The target was a thioredoxin domain-containing protein from Pseudomonadota: MRRRLFAGLVSLCLTTLAGAAQRERKPLLPAPRSLGDELAAALATGQPLLVLVSLEGCPWCKLVRESYLAPLRHGHALPVVQVDMGSRQALQDFAGAWRTHEEMVRAWRVDTAPTLLFFGRGAREVAPRLVGAAADFYGAYLEERLHRARGAVRP

The starting binder was a nanobody of 124 residues: DVQLVESGGGLVQAGGSLRLSCAASGFTFSDYDMYWGRQAPGKGREWVSGIEWDDDSTAYASSVKGRFTISRDNAKNTLYLQMNNLKPEDTALYYCARAVFITARRSGGFEYHWGQGTQVTVSS

Co-folded model of the target and the binder:
Amino acid sequence: MRRRLFAGLVSLCLTTLAGAAQRERKPLLPAPRSLGDELAAALATGQPLLVLVSLEGCPWCKLVRESYLAPLRHGHALPVVQVDMGSRQALQDFAGAWRTHEEMVRAWRVDTAPTLLFFGRGAREVAPRLVGAAADFYGAYLEERLHRARGAVRP
Amino acid sequence: DVQLVESGGGLVQAGGSLRLSCAASGFTFSDYDMYWGRQAPGKGREWVSGIEWDDDSTAYASSVKGRFTISRDNAKNTLYLQMNNLKPEDTALYYCARAVFITARRSGGFEYHWGQGTQVTVSS
């Protein structure tokens, strides 16, 4: 063993991780202010609106957000927003009414995070939702569902 | 302990066929969805095919549909992949997997138990 710095490195790492965690609290995916506006913007580009229903501390939610959705939003302008299960944060629903995130989750009857919803014209789901996640195969499922949803929203 | 042992890989010419087997032990085989995946050198693991436990419904990746057939024999605790019309692009380490959906509070996802894999090499 080269050194006996585990306690010091852990304390310094915890302080650094606390600082990094504070900085990384900024969401990788935005919460929507208005689902109607987000949908209209997505449809204007010929794309569905994707809604990730996420839960704090959910490792599968972290996988989906960080490994799949955030890169696609950043690199390919994928219209995707995050709604937080159990959150009282406000948003406007597709009809412009004020709701909380948890009220939207209940309205969509989402029981399990992560759940990825695909919305198209008329605020209808235009592909089957994706429930749960796994490291090895999520990308293939996502690609197939995007293909279907894009087909449904294009003329 | 869950154990999955693949066999039947090897070197084969393009256009040829192979049948992969996966011997399962340590769990009630007939109660689980089973999957085949593959990993080519320098690439990520790719889903190939799956078979559902309750009605043997099957699904295939588009790259193998019509060429590969998944099947199972619950009496022998064995999963199979019949691979026909093999292409150089099918060269990979092939794994079988048991899939389990895990729920924790209001969150959930799949956990896979993988075998060690069997090498398939398709020469042109």
């Amino acid at each position: 063993m080269r050194r006996r710095l585990f306690a010091g490195l852990v304390s310094l790492c915890l302080t650094t991780l606390a600082g990094a965690a504070q900085r990384e609290r900024k969401p990788l995916l935005p919460a929507p202010r208005s689902l109607g506006d987000e949908l209209a913007a997505a449809l204007a580009t010929g794309q569905p609106l994707l809604v990730l229903v996420s839960l704090e501390g959910c490792p599968w939610c972290k996988l989906v957000r960080e490994s799949y959705l955030a890169p696609l939003r950043h690199g390919h302008a994928l219209p995707v927003v995050q709604v937080d299960m159990g959150s009282r944060q406000a948003l406007q629903d597709f009809a412009g009414a004020w709701r909380t995130h948890e009220e939207m989750v209940r309205a969509w009857r989402v029981d399990t995070a992560p759940t990825l919803l695909f919305f198209g014209r008329g605020a209808r789901e235009v592909a089957p939702r994706l429930v749960g996640a796994a490291a090895d195969f999520y990308g293939a499922y996502l690609e197939e569902r995007l293909h279907r949803a894009r087909g449904a929203v294009r003329p | 302990d869950v154990q999955l042992v693949e066999s039947g890989g090897g070197l084969v010419q393009a256009g040829g066929s192979l049948r992969l087997s996966c011997a399962a032990s340590g769990f009630t085989f007939s109660d689980y969805d089973m999957y085949w995946g593959r990993q080519a050198p320098g690439k990520g693991r790719e889903w190939v095919s799956g078979i559902e436990w309750d009605d043997d419904s099957t699904a295939y990746a588009s790259s193998v549909k019509g060429r590969f057939t998944i099947s199972r024999d619950n009496a022998k605790n064995t999963l199979y992949l019949q691979m026909n019309n093999l292409k150089p692009e099918d060269t990979a380490l092939y794994y079988c997997a048991r899939a389990v959906f895990i729920t924790a509070r209001r969150s959930g996802g799949f956990e896979y138990h993988w075998g060690q894999g069997t090498q398939v090499t398709v020469s042109s």

Residues are numbered sequentially along each chain, not by an antibody convention. All structures and binding outcomes here were computed predictions, and none was measured.

In the starting model, the binder's third complementarity-determining loop (CDR3) lay against target Cys58, Trp60 and Met85 and formed backbone hydrogen bonds with two target loops, at Ala113 and Ala133. Binder Tyr35, Trp47, Tyr112 and Trp114 gathered around target Phe137. Each variant was made from the best design so far, called the parent sequence.

## Variant 1: Phe101Leu

Binder Phe101, in CDR3, only grazed target Thr112, Val131 and Gly132. When it was changed to leucine, binding was predicted to strengthen greatly, and the variant became the parent sequence.

Leu101 itself only brushed Val131 and Gly132. Elsewhere, binder Tyr35 gained packing against target Tyr141, binder Glu52 a salt bridge to target Arg145, and binder Thr58 a backbone hydrogen bond to target Arg148. Binder Arg106 lost its salt bridge to target Glu102, and binder Ser107 its packing against target Trp60. The smaller side chain may have let the nanobody settle against the helix bearing Arg145.

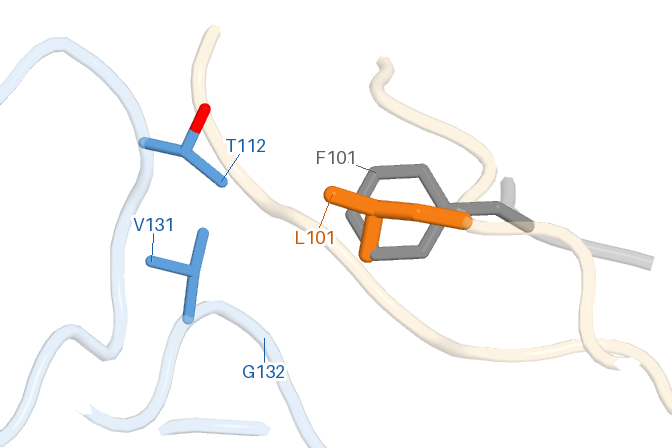
Phe101Leu beside target Thr112, Val131 and Gly132, with the old side chain gray, the new one orange and target residues blue. These views use one predicted model apiece and draw its polar contacts as dashes; some don't hold up in repeat predictions, and the text doesn't count them.

## Variant 2: Gly109Phe

Phenylalanine replaced binder Gly109, a CDR3 residue in faint contact with target Trp60 and Ala133. Predicted binding was judged worse than that of the parent sequence, and the edit was dropped.

Phe109 rested against Trp60, but neighbouring binder Phe110 lost its packing against Ala133. The new ring may have gained its contact at the expense of the loop's fit.

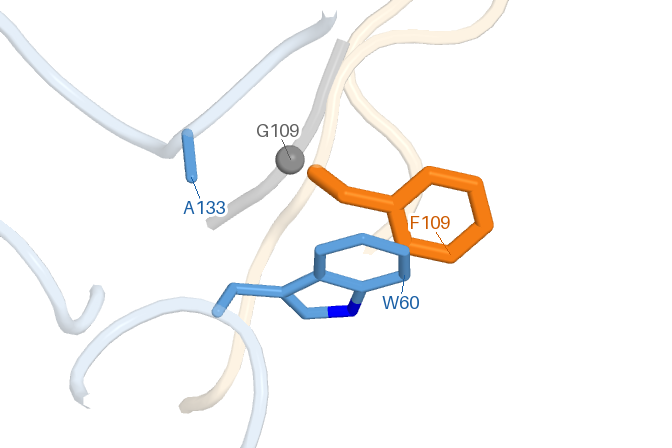
Gly109Phe near target Trp60 and Ala133, with the old binder superimposed on the new pose.

## Variant 3: Arg106Val

Binder Arg106, in CDR3, lay against target Met85 and shared a backbone hydrogen bond with target Ala113. With Arg106Val, the modelled association seemed to deteriorate sharply, so arginine stayed.

The variant could not be placed reliably on the target. Valine is short and branches close to the backbone, so it may have lacked the reach to cover Met85.

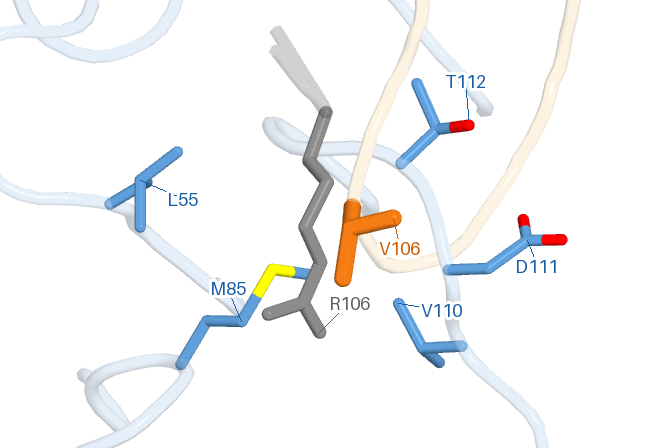
Arg106Val overlaid on the parent pose, near target Leu55, Met85 and Asp111.

## Variant 4: Tyr35Val and Gly108Val

Two binder residues became valine. Tyr35, in CDR1, had touched target Phe137 and Tyr141, while Gly108, in CDR3, had hydrogen-bonded to the backbone of target Ala113 and Ala133. The variant was predicted to be a much weaker binder than the parent sequence and was discarded.

No dependable pose emerged. A side chain at 108 could have crowded the backbone pairing, and valine at 35 could have sacrificed aromatic packing, but the two effects were not separable.

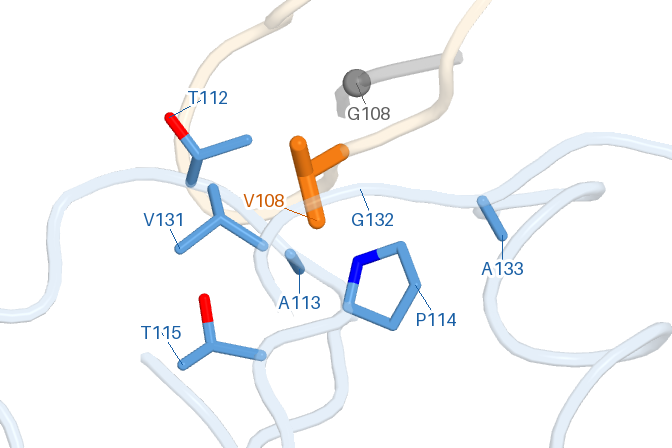
Gly108Val overlaid on the parent pose, among target residues including Ala113, Pro114 and Ala133.

## Variant 5: Phe110Met

Methionine replaced binder Phe110, which lay in CDR3 against target Gly132 and Ala133 and bonded to the latter's backbone. The variant was expected to bind more avidly than the parent sequence, and it was carried forward.

Met110 kept the hydrogen bond and packing at Ala133 but not the packing at Gly132, and binder Tyr112 eased away from target Ala134. A flexible chain may have suited this loop better than a rigid ring, though the contacts did not explain the gain.

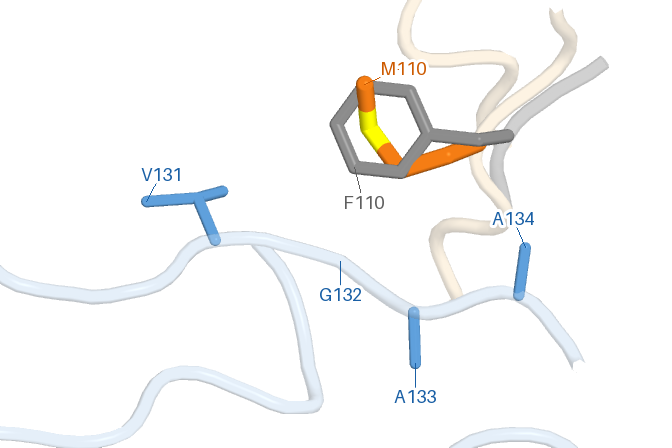
Phe110Met beside the target stretch from Val131 to Ala134.

## Variant 6: Arg106Ile

Binder Arg106, still against target Met85 and bonded to target Ala113, was changed to isoleucine. The computed outcome was strongly negative for binding, and the parent sequence stood.

The complex was too uncertain to yield contacts. Isoleucine shares valine's branching, and its extra carbon apparently could not substitute for arginine's length, flexibility or charge.

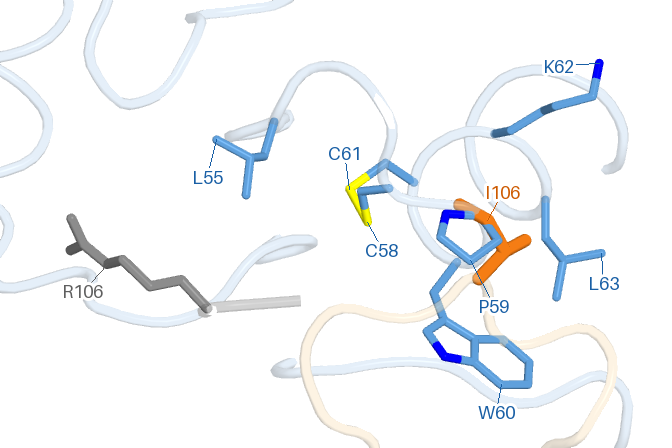
Arg106Ile overlaid on the parent pose, with target residues including Leu55, Cys58 and Trp60.

## Variant 7: Ala59Trp

Binder Ala59, in CDR2, sat against Glu144 on a target helix. When tryptophan was introduced, binding was predicted to weaken greatly, and alanine was retained.

The binder had no convincing placement. A space that suited a methyl group probably could not take an indole ring without pushing the two proteins apart.

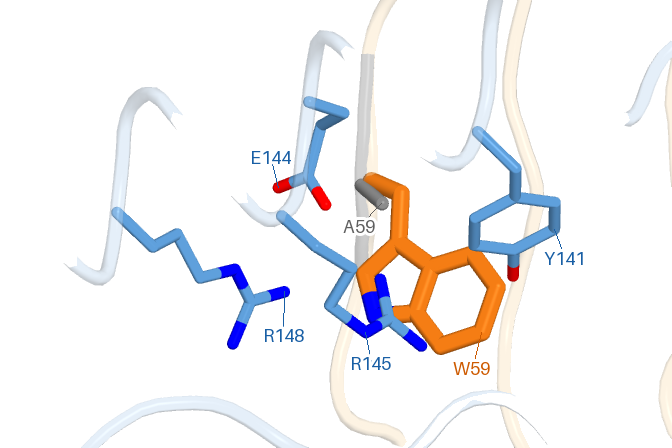
Ala59Trp overlaid on the parent pose, near target Tyr141, Glu144, Arg145 and Arg148.

## Variant 8: Tyr35Phe and Tyr112Trp

Binder Tyr35, which contacted target Phe137 and Tyr141, became phenylalanine. Binder Tyr112, in CDR3, which skimmed target Ala134, Asp136 and Phe137, became tryptophan. Modelled binding was judged worse than that of the parent sequence, and neither edit was kept.

Trp112 packed against Phe137, while Phe35 retained only Tyr141. The larger ring may have displaced its neighbour from Phe137, or the lost hydroxyl groups may have mattered. Neither edit was tested alone.

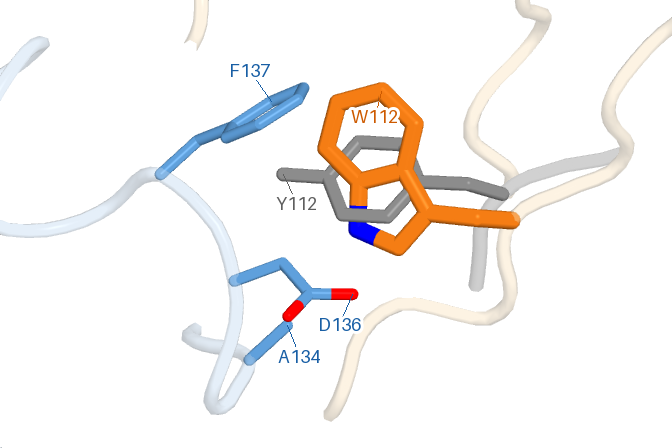
Tyr112Trp near target Ala134, Asp136 and Phe137, with the old binder superimposed on the new pose.

## Variant 9: Thr58Ser

Binder Thr58, in CDR2, made a backbone hydrogen bond to target Arg148. With Thr58Ser, the predicted association seemed to hold, and the parent sequence was left as it was.

Ser58 made the same bond. Because that interaction ran through the backbone, threonine's extra methyl group probably contributed little.

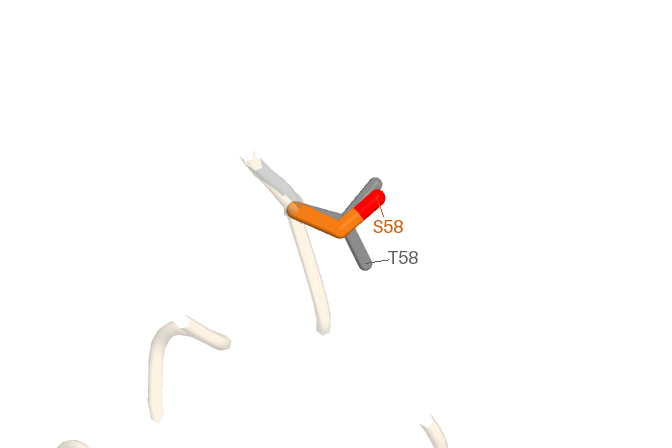
Thr58Ser with the old binder superimposed on the new pose and no target residue close enough to draw.

## Variant 10: Gly109Tyr and Met110Thr

Tyrosine replaced binder Gly109, which scarcely reached target Trp60 and Ala133, and threonine replaced binder Met110, which packed against Ala133 and bonded to its backbone. The variant was predicted to be about equivalent to the parent sequence and was not adopted.

Tyr109 lay against both Trp60 and Ala133, whereas Thr110 kept the hydrogen bond but lost the packing. A gain at one position may have offset a loss at the other.

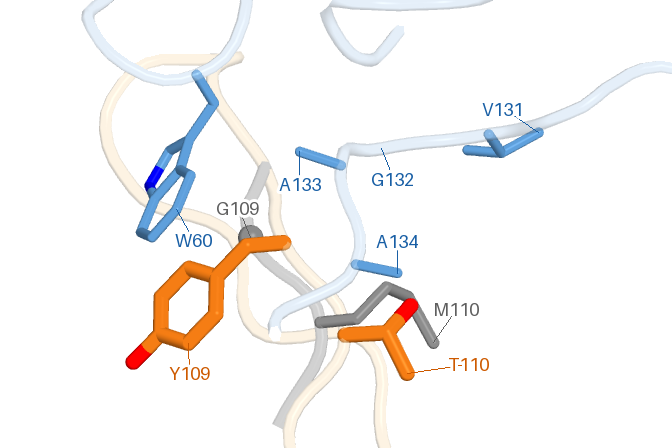
Gly109Tyr and Met110Thr beside target Trp60 and the stretch from Val131 to Ala134.

## Variant 11: Arg106Phe

Phenylalanine took the place of binder Arg106, the partner of target Met85 and Ala113. The variant was expected to bind far less avidly than the parent sequence and was set aside.

Its position on the target was unresolved. Since a large ring fared as poorly as valine and isoleucine, hydrophobic bulk seemed insufficient. The site may have required a long, flexible chain with a charged tip, even though the parent sequence no longer formed the salt bridge to target Glu102.

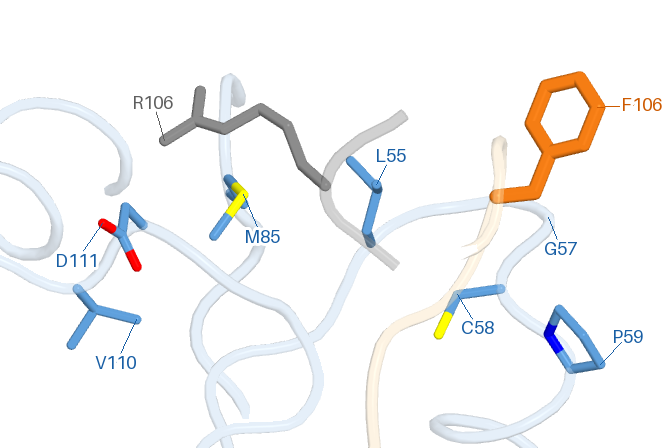
Arg106Phe overlaid on the parent pose, with target residues including Leu55, Met85 and Asp111.

## Variant 12: Ser107Gly

Binder Ser107, in CDR3 and in contact with target Cys58, was reduced to glycine. The computed effect on binding was strongly negative, so serine remained.

No trustworthy complex was obtained. Besides removing a small contact, glycine may have loosened the backbone between binder residues 106 and 108, both of which bonded to target Ala113.

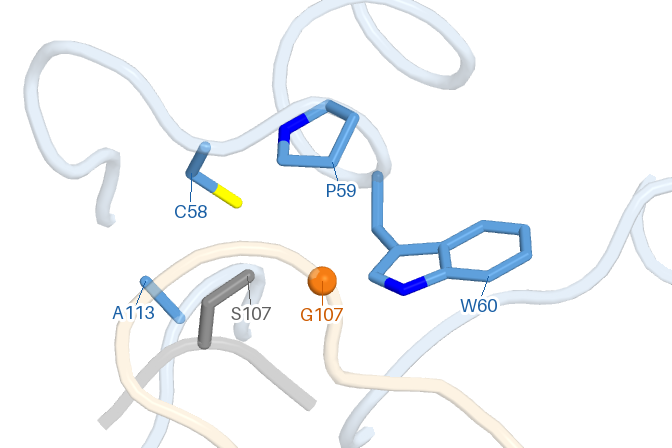
Ser107Gly overlaid on the parent pose, near target Cys58, Pro59, Trp60 and Ala113.

## Variant 13: Glu52Leu and Gly109Met

Binder Glu52, in CDR2, formed a salt bridge with target Arg145, and binder Gly109 lightly touched target Trp60 and Ala133. When they became leucine and methionine, respectively, binding was predicted to weaken severely, and both edits were rejected.

The new contacts could not be assigned with confidence. Leucine cannot pair with arginine's charge, which offered a plausible cause, but a contribution from Met109 could not be excluded.

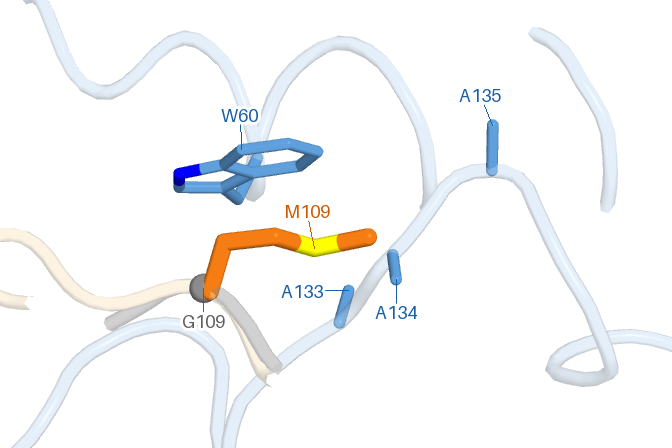
Gly109Met overlaid on the parent pose, near target Trp60, Ala133, Ala134 and Ala135.

## Variant 14: Arg105Asn and Gly109His

In the binder's CDR3, Arg105 became asparagine and Gly109 became histidine. The former had only grazed target Leu55, and the latter target Trp60 and Ala133. Predicted binding was judged better, and this variant became the parent sequence.

Asn105 remained marginal to the interface, while His109 packed against Trp60 and Ala133 and hydrogen-bonded to Trp60. Binder Met110 shifted its packing from target Ala133 to Ala134, and binder Tyr35 lost its packing against target Phe137. A compact ring that could both pack and hydrogen-bond may have supplied the gain, although its effect was not isolated from that of Arg105Asn.

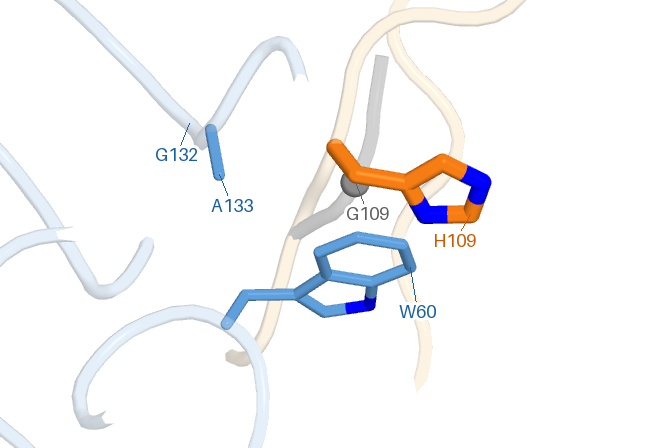
Gly109His beside target Trp60, Gly132 and Ala133.

## Variant 15: Leu101Met

Binder Leu101 made only glancing contact with target Val131 and Gly132. With Leu101Met, the modelled association seemed to deteriorate, and leucine was kept.

Met101 packed against both residues, so closer contact did not bring stronger predicted binding. Leucine had now outperformed both phenylalanine and methionine, perhaps because its shape better supported the conformation of CDR3.

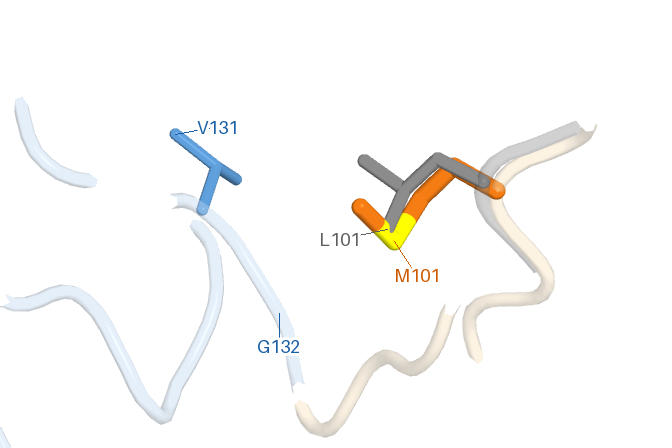
Leu101Met beside target Val131 and Gly132.

## The resulting design and what the target favored

The best design overall was variant 14, carrying Phe101Leu, Arg105Asn, Gly109His and Phe110Met: DVQLVESGGGLVQAGGSLRLSCAASGFTFSDYDMYWGRQAPGKGREWVSGIEWDDDSTAYASSVKGRFTISRDNAKNTLYLQMNNLKPEDTALYYCARAVLITANRSGHMEYHWGQGTQVTVSS

It was predicted to bind far better than the starting design, with moderate confidence in the modelled interface.

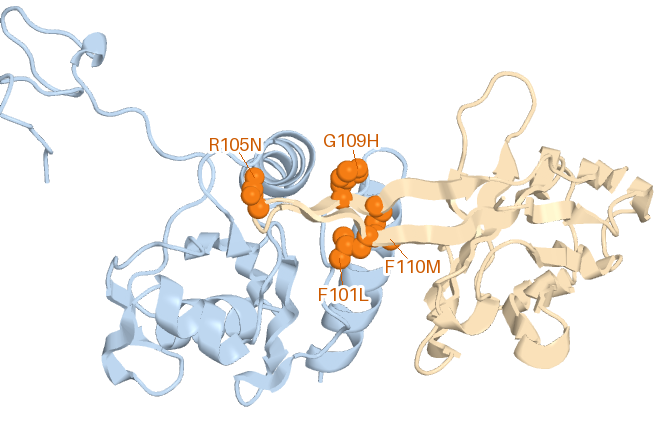
The whole final complex, with the target pale blue, the binder pale orange and the side chains that differ from the start as orange spheres.

The predictions favored a CDR3 whose backbone, at binder positions 106, 108 and 110, paired with target Ala113 and Ala133. Along that stretch they favored a long, charged arginine at 106 against target Leu55 and Met85, serine at 107 against target Cys58, and flexible methionine at 110. Leucine was preferred at 101 despite its slight contact. Glycine at 108 and a hydrogen-bonding histidine at 109, beside target Trp60, were supported only by paired edits.

The rest of the modelled interface combined aromatic packing with polar contacts. Binder Tyr35, Trp47, Tyr112 and Trp114, along with Arg45, covered target Phe137 and Tyr141. Along the target helix, the binder offered acidic Glu52 to Arg145, small Ala59 to Glu144, and the backbone of either threonine or serine at 58 to Arg148.

The predictions disfavored hydrophobic replacements at binder position 106, glycine at 107, a bulky ring at 59 and phenylalanine at 109. Less directly, they argued against removing the charge at 52 or altering the tyrosines at 35 and 112.